# A minibinder against molybdenum cofactor guanylyltransferase

The target was molybdenum cofactor guanylyltransferase from Gammaproteobacteria.

Target sequence: MNNISGIILAGGKARRMGGEDKGLTRLQGKPMVQHVIERLTPQLSTLVISANRNQERYQQYGYPVVADGDEQFQGPLAGIASGIQATDTPLVLVSPCDTPLLPTNLVSRLYNLLQQSDSPIAVAHDGERLQQLCFLAKRSILDSITEQLEQEQRRVQQWINSLNPVICTFDQPIAFSNINTPEEQQRIAQQLEENR

Starting binder sequence: MEEKLKKEMLALQKEYKGKKMNIFQRAVFGLFGDNDMSFEKKLKIILRLAKRNPGEQSEKFKKLLKEIKKVYKELKKR

Predicted starting complex, target first:
Amino acid sequence: MNNISGIILAGGKARRMGGEDKGLTRLQGKPMVQHVIERLTPQLSTLVISANRNQERYQQYGYPVVADGDEQFQGPLAGIASGIQATDTPLVLVSPCDTPLLPTNLVSRLYNLLQQSDSPIAVAHDGERLQQLCFLAKRSILDSITEQLEQEQRRVQQWINSLNPVICTFDQPIAFSNINTPEEQQRIAQQLEENR
Amino acid sequence: MEEKLKKEMLALQKEYKGKKMNIFQRAVFGLFGDNDMSFEKKLKIILRLAKRNPGEQSEKFKKLLKEIKKVYKELKKR
Repeated sequence: MNNISGIILAGGKARRMGGEDKGLTRLQGKPMVQHVIERLTPQLSTLVISANRNQERYQQYGYPVVADGDEQFQGPLAGIASGIQATDTPLVLVSPCDTPLLPTNLVSRLYNLLQQSDSPIAVAHDGERLQQLCFLAKRSILDSITEQLEQEQRRVQQWINSLNPVICTFDQPIAFSNINTPEEQQRIAQQLEENR
Repeated sequence: MEEKLKKEMLALQKEYKGKKMNIFQRAVFGLFGDNDMSFEKKLKIILRLAKRNPGEQSEKFKKLLKEIKKVYKELKKR
């Protein structure tokens, strides 16, 4: 897709989990962010990584790394805004850094629904829950993010709901699994072995 | 049978245009418009979403789901 830039969100919740950077946690010998990059690059023209720490380590993957400039607006919306500002494509794909099994048709499915809709955003649903940090959107959503941050509203779900999103259901809960426990790591590792 | 169900879905979707929809309703409408899936697979997933979200269904959605179950059963016989 030549008109879509990817934005990988590499930050935020790691502080709640004892300071661990989940994007750099390894699965099958690779950092999580590397798995995500490998799933997204065949589907996208360019990538940027939004990270407020470990920027030098993230730069080693060969993509631009951007950070939020304003700590008052810390959170996923600030990272999304910084990522969009580092791109110039009409569409942006946003993804977490710790979802190593993203569908290989993620972008094409989201794109097709977005194009059929009046909504500026198409959000992935895994069949059990909405994946609020996994979406394809027109870059014009940046204006709505800026407005939310100026009103000190940082909740992603509220922002998404204000845009009347179209929802793309993949019915693949494992494809959007975040890796949080050793049992989840073992299950995901086995899934990666079976796909080989 | 399949064309009647498609017309009922479109009519319901138009009725909800401009109104607040919950995540379940948006997922169902998204599936019906998704051209990357077979019709049978769409119905299967819609029924699974409905089973996972019993409290999110209006009376009109419950009527639609009854038709979806009927059509899905007919498709499984083929």

Every structure and effect on binding described here was computed, so each is a presumably reasonable guess and none is a measurement.

## Helices 2 and 3 against the target's strands and loops

Trial 1 made Ile45Asn in the binder's helix 3, and the variant was predicted to bind worse than the starting design. Ile45 had rested against the target's Asp171, which asparagine only grazed. A polar amide that found no hydrogen bond was probably a poor replacement for the branched hydrocarbon.

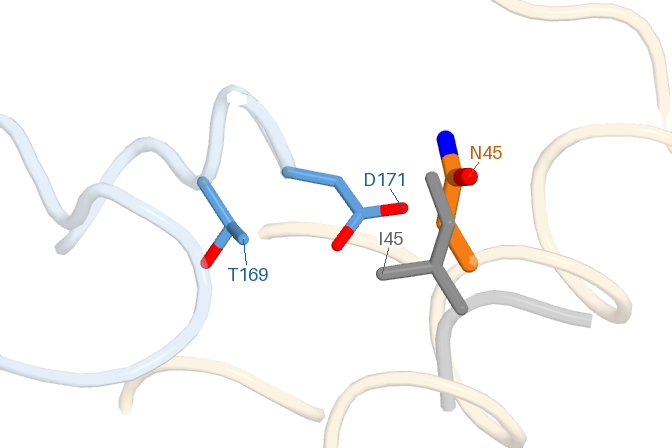
Ile45Asn, with the old side chain in gray, the new one in orange and the target's Thr169 and Asp171 in blue. Here and below, any dashes link polar atoms that lie close in one sampled model; the text follows the consensus of the predictions, so the two can differ.

Per the model, Arg26Val in helix 2, trial 2, probably impaired recognition of the target severely. Arg26 had lain along the target's Asn164, Pro165 and Ile167, hydrogen bonding to Asn164 and to the backbone of Pro165. With valine, the binder could not be placed reliably. The starting design seemed to depend on contacts that a short, nonpolar side chain could not supply.

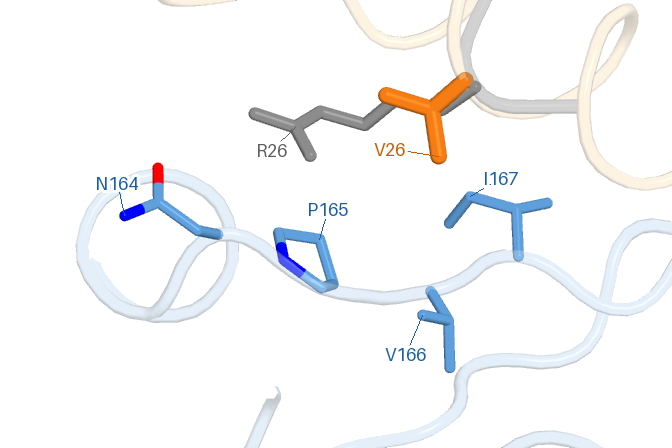
Arg26Val beside the target's Asn164, Pro165, Val166 and Ile167.

The Arg26Lys variant of trial 3, modelled in complex with the target, was seemingly a far weaker binder. Lysine kept the hydrogen bonds and the contact with the target's Ile167, but no longer lay against Asn164 and Pro165. The binder shifted: its Ala27 reached the target's His125 and Thr169, its Lys41 met the target's Asp171, and its Asp36 lost a salt bridge to the target's Arg109. Positive charge alone was apparently not enough to hold the original arrangement.

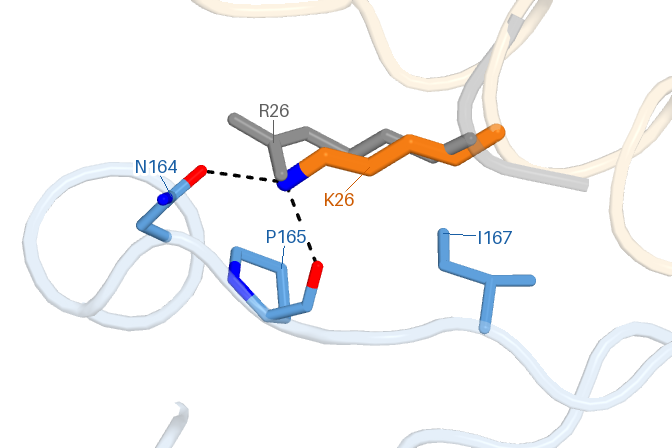
Arg26Lys beside the target's Asn164, Pro165 and Ile167.

Trial 4 combined Ile23Val/Gly30Gln/Leu31Ala in helix 2, which per the model probably lowered affinity a great deal. Ile23 had sat against the target's Leu130 and Ile167, Gly30 had skimmed its Leu113 and Ile167, and Leu31 had leaned on its Thr169. The variant gave no trustworthy complex. Trimming the hydrophobic side chains or crowding the glycine site could have been responsible, but the effects could not be separated.

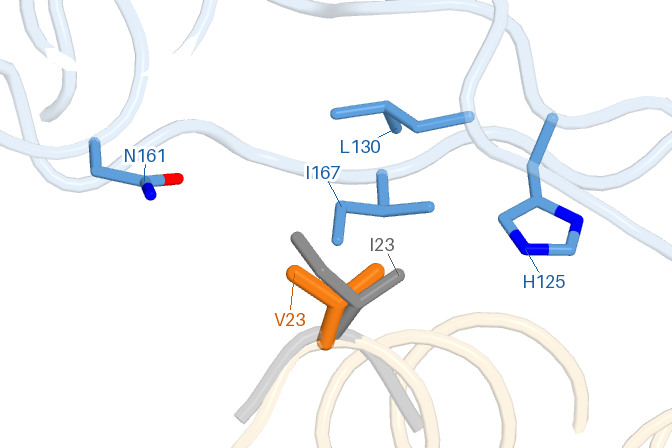
Ile23Val among the target's His125, Leu130, Asn161 and Ile167.

There was reason to expect that Leu49Asn in helix 3, trial 5, made binding much weaker. Leu49 had covered Gly127 in a target loop, and with asparagine the binder's position became uncertain. Glycine leaves its backbone open to close contact, and a nonpolar side chain may have suited that surface better than an amide that is costly to take out of water.

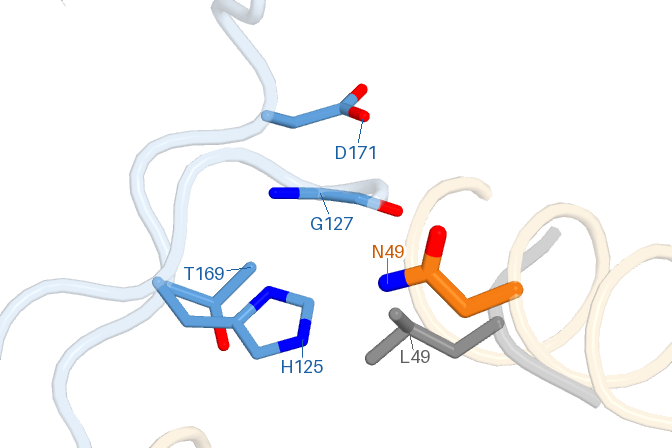
Leu49Asn, laid onto the earlier design's pose, near the target's His125, Gly127, Thr169 and Asp171.

Trial 6 made Arg26Gln, and the prediction was that it bound the target worse. Glutamine kept the hydrogen bond to the target's Asn164 and still lay against Pro165 and Ile167, but lost the bond to the Pro165 backbone. The setback was smaller than with lysine or valine, suggesting that fit along this stretch mattered more than charge in the starting design, which remained the running best.

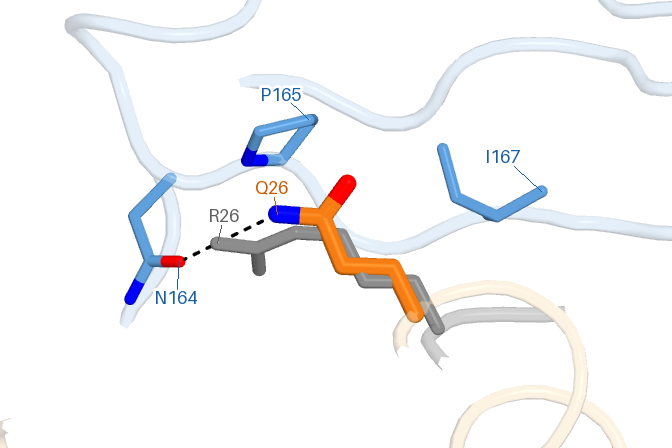
Arg26Gln beside the target's Asn164, Pro165 and Ile167.

## The binder's central loop and the adjoining part of helix 2

Per the model, Asp36Ser, trial 7, probably enhanced recognition of the target. In the loop between helices 2 and 3, Asp36 had formed a salt bridge with Arg109 on a target helix, and serine made a hydrogen bond to it instead. The contacts did not explain the gain, although exposed salt bridges often contribute little, and the binder's Asp34 had also been paired with that arginine. The variant became the running best.

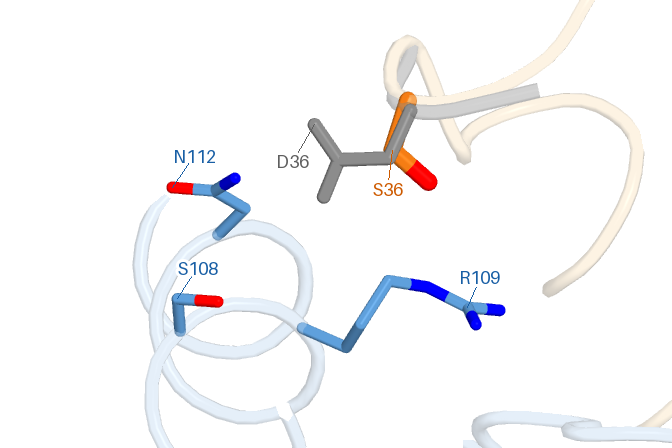
Asp36Ser near the target's Ser108, Arg109 and Asn112.

Modelled in complex with the target, the Leu31Thr variant of trial 8 was seemingly a stronger binder. Leucine at this helix 2 position had simply rested on Thr169 in a target strand, whereas threonine hydrogen bonded to it. The binder's Ile45 also came into contact with Thr169. Giving the target's threonine a polar partner plausibly made for a closer fit, and the substitution was carried forward.

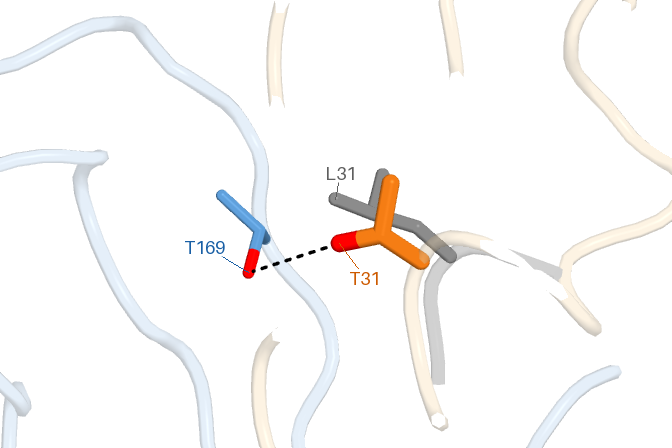
Leu31Thr opposite the target's Thr169.

Trial 9 introduced Asn35Pro/Met37Leu/Ser58Asn, all in binder loops, which per the model probably boosted affinity. Asn35 had only brushed the target's Gln116, while proline nestled against Asn112, Leu113 and Gln116 on the target's helix. Met37 had skimmed the target's Arg109 and Thr169, while leucine settled against Arg109. Position 58 made no lasting contact in either form, and the binder's Ser36 lost its hydrogen bond to Arg109. Closer packing, perhaps with a loop stiffened by proline, could account for the gain, though no substitution was tested alone. All three entered the running best.

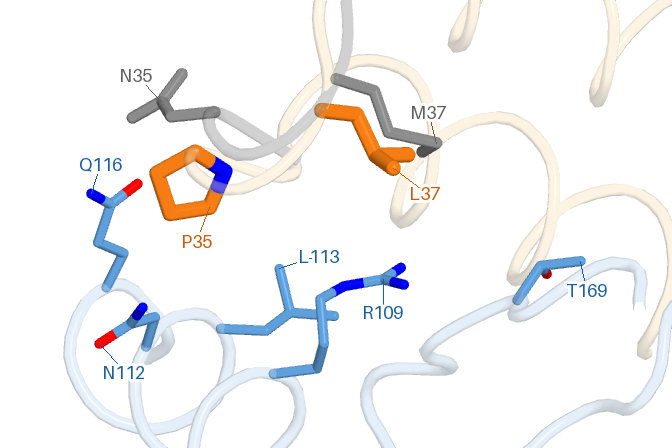
Asn35Pro/Met37Leu with the target's Arg109, Asn112, Leu113, Gln116 and Thr169.

## Helix 3 and other sites around the binder

There was reason to expect that Arg48Glu in helix 3, trial 10, made binding neither stronger nor weaker. Arg48 had formed a salt bridge with the target's Asp171, whereas glutamate had no persistent contact with the target. Since even reversing the charge made little difference, that bridge probably contributed little. The running best was unchanged.

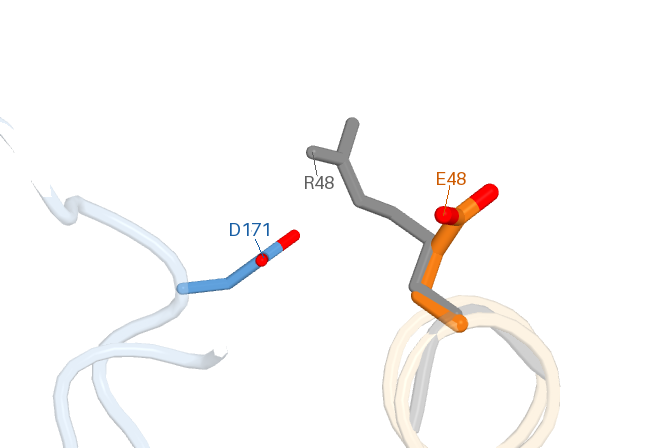
Arg48Glu near the target's Asp171.

Trial 11 made Leu10Glu, and the variant was predicted to bind about the same. Neither side chain at this helix 1 position engaged the target, which probably explained why a change from hydrophobic to charged had so little effect. It was not kept.

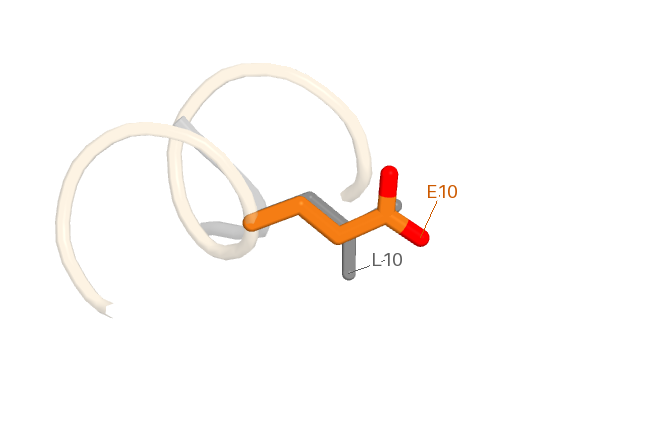
Leu10Glu, with no target residue close enough to be drawn.

Per the model, Arg26Phe/Leu49Val/Arg52Met in helices 2 and 3, trial 12, probably impaired recognition of the target severely. Phenylalanine still covered the target's Asn164, Pro165 and Ile167 but could not hydrogen bond to Asn164. Val49 stayed on the target's Gly127 and exchanged its Thr169 for its His125. Arg52 had hydrogen bonded to the target's Gly127 backbone, lain along Gly127 and Glu128, and formed a salt bridge with Asp171, but methionine kept only the Glu128 contact.

Elsewhere, the binder's Ile23 and Leu37 let go of the target's Ile167 and Arg109, respectively, while the binder's Ala27, Asp34 and Ser36 picked up contacts. Losing the arginines' polar bonds was a plausible cause, but no single substitution could be blamed. The running best stood.

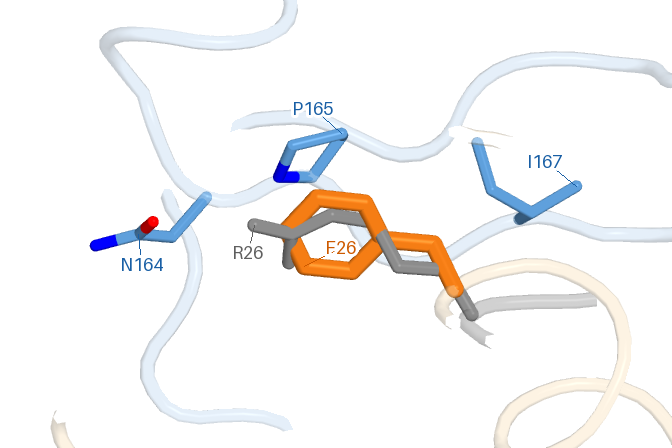
Arg26Phe beside the target's Asn164, Pro165 and Ile167.

The Leu37Ile variant of trial 13, modelled with the target, was seemingly no different as a binder. Leucine in the central loop had pressed against the target's Arg109, which isoleucine touched only lightly. That close contact therefore appeared dispensable, and the running best kept leucine.

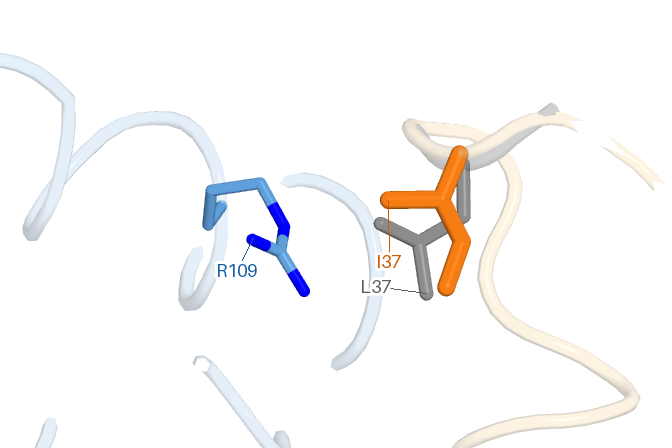
Leu37Ile next to the target's Arg109.

Per the model, Arg48Gln, trial 14, probably did not alter affinity. Neutral glutamine gave up the salt bridge from helix 3 to the target's Asp171 and scarcely reached that residue. As with glutamate, this suggested that position 48 did not need a positive charge. The substitution was not carried forward.

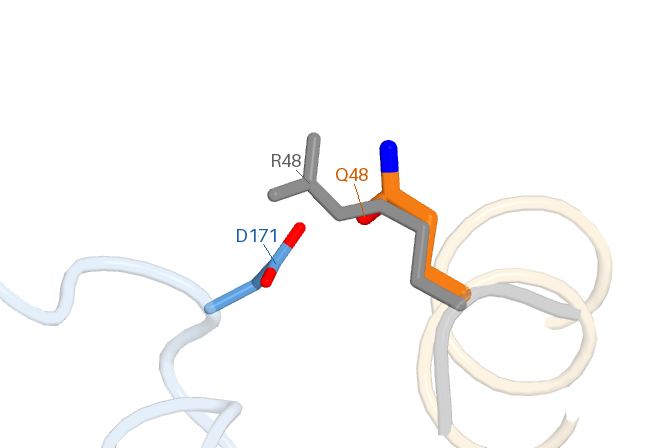
Arg48Gln near the target's Asp171.

## Helix 2 around the target's Leu130 and Ile167

There was reason to expect that Ile23Leu, trial 15, left binding about as strong as before. Like isoleucine, leucine sat against the target's Leu130 and Ile167, and it also reached the target's His125, while the binder's Ala27 gained contact with Ile167. The patch seemed to accept either shape without rewarding the added contacts, so the running best stayed as it was.

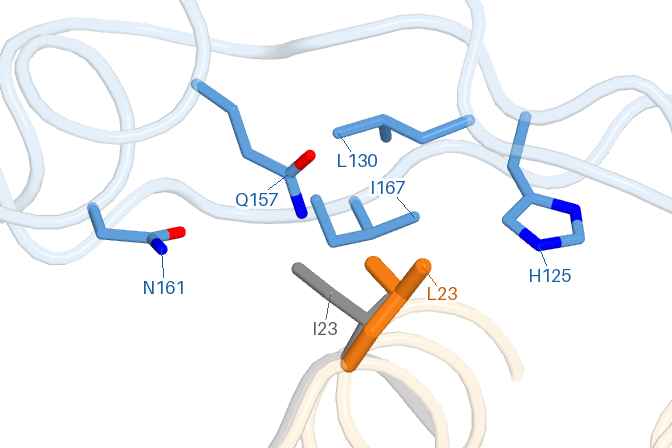
Ile23Leu among the target's His125, Leu130, Gln157, Asn161 and Ile167.

Trial 16 made Ile23Glu, and the computed result was a variant that bound about the same. Glutamate lost contact with the target's Ile167, but lay against its His125 and Leu130 and hydrogen bonded to His125 and the Leu130 backbone. These polar bonds may have offset the lost hydrophobic contact. Isoleucine was retained.

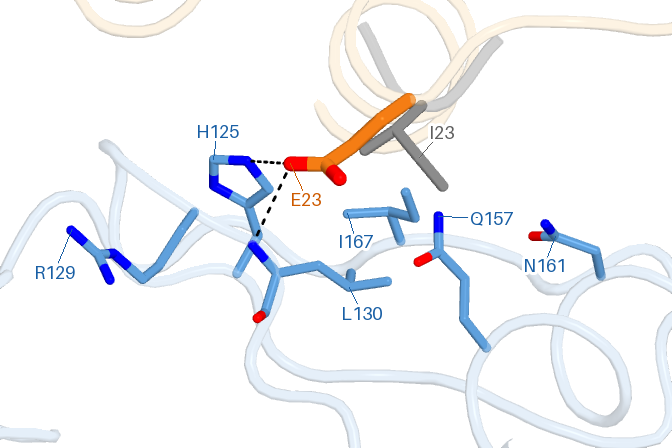
Ile23Glu among target residues including His125, Arg129, Leu130 and Ile167.

Trial 17 applied Arg26Val to the running best, and per the model it probably left recognition of the target intact. Valine touched only the target's Ile167, giving up arginine's contacts with Asn164 and Pro165, and the binder's Ala27 replaced its Ile23 against Ile167. The same substitution had been very damaging in the starting design. The changes accumulated since then, mostly in and beside the central loop, had presumably made the binder less dependent on Arg26. Valine offered no gain and was not kept.

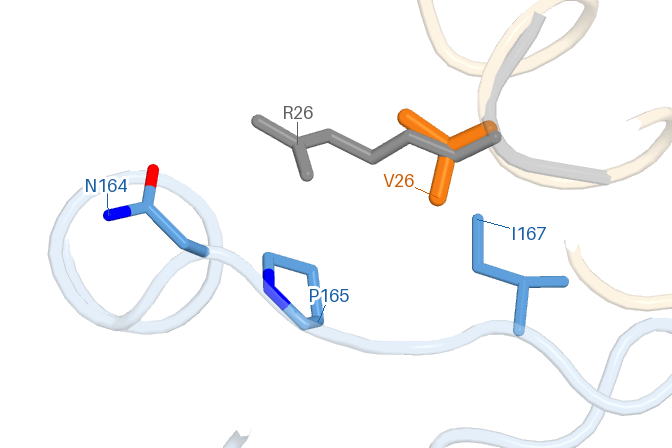
Arg26Val beside the target's Asn164, Pro165 and Ile167.

## The whole interface

The best design overall came from trial 9 and carried Leu31Thr/Asn35Pro/Asp36Ser/Met37Leu/Ser58Asn. It was predicted to bind far better than the starting design, and its interface was modelled with confidence.

Final binder sequence: MEEKLKKEMLALQKEYKGKKMNIFQRAVFGTFGDPSLSFEKKLKIILRLAKRNPGEQNEKFKKLLKEIKKVYKELKKR

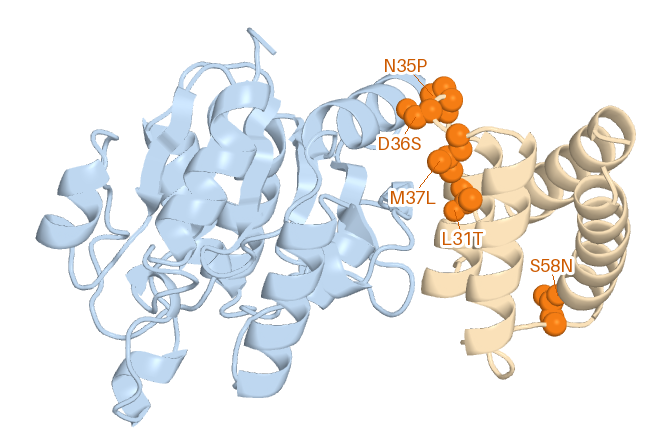
The final complex, with the target in pale blue, the binder in pale orange and the side chains that differ from the start as orange spheres.

The predictions favored a binder that engaged the target's helix from Arg109 to Gln116 as well as its strand around Ile167 and Thr169. Against the helix, they favored serine over aspartate at binder position 36, where it ended up hydrogen bonded to the target's Asn112. They also favored proline at 35 and leucine at 37, introduced together with Asn58, and isoleucine served about as well at 37. The binder's Asp34 paired with the target's Arg109 but was never varied. Against the strand, they favored threonine at 31 as a hydrogen bond partner for the target's Thr169.

In helix 3, the predictions favored keeping hydrophobic Ile45 and Leu49 over the target's Gly127, Thr169 and Asp171. The binder's Arg52 also looked worth keeping for its polar bonds, though it was changed only in combination. Arginine was the safest choice at binder position 26, even though the improved design tolerated valine. There was more freedom at binder positions 10 and 48, and at 23, which accepted leucine or glutamate. The changes to avoid were asparagine at 45 or 49, replacing Arg26 before the rest of the interface could compensate, and the combinations Ile23Val/Gly30Gln/Leu31Ala and Arg26Phe/Leu49Val/Arg52Met.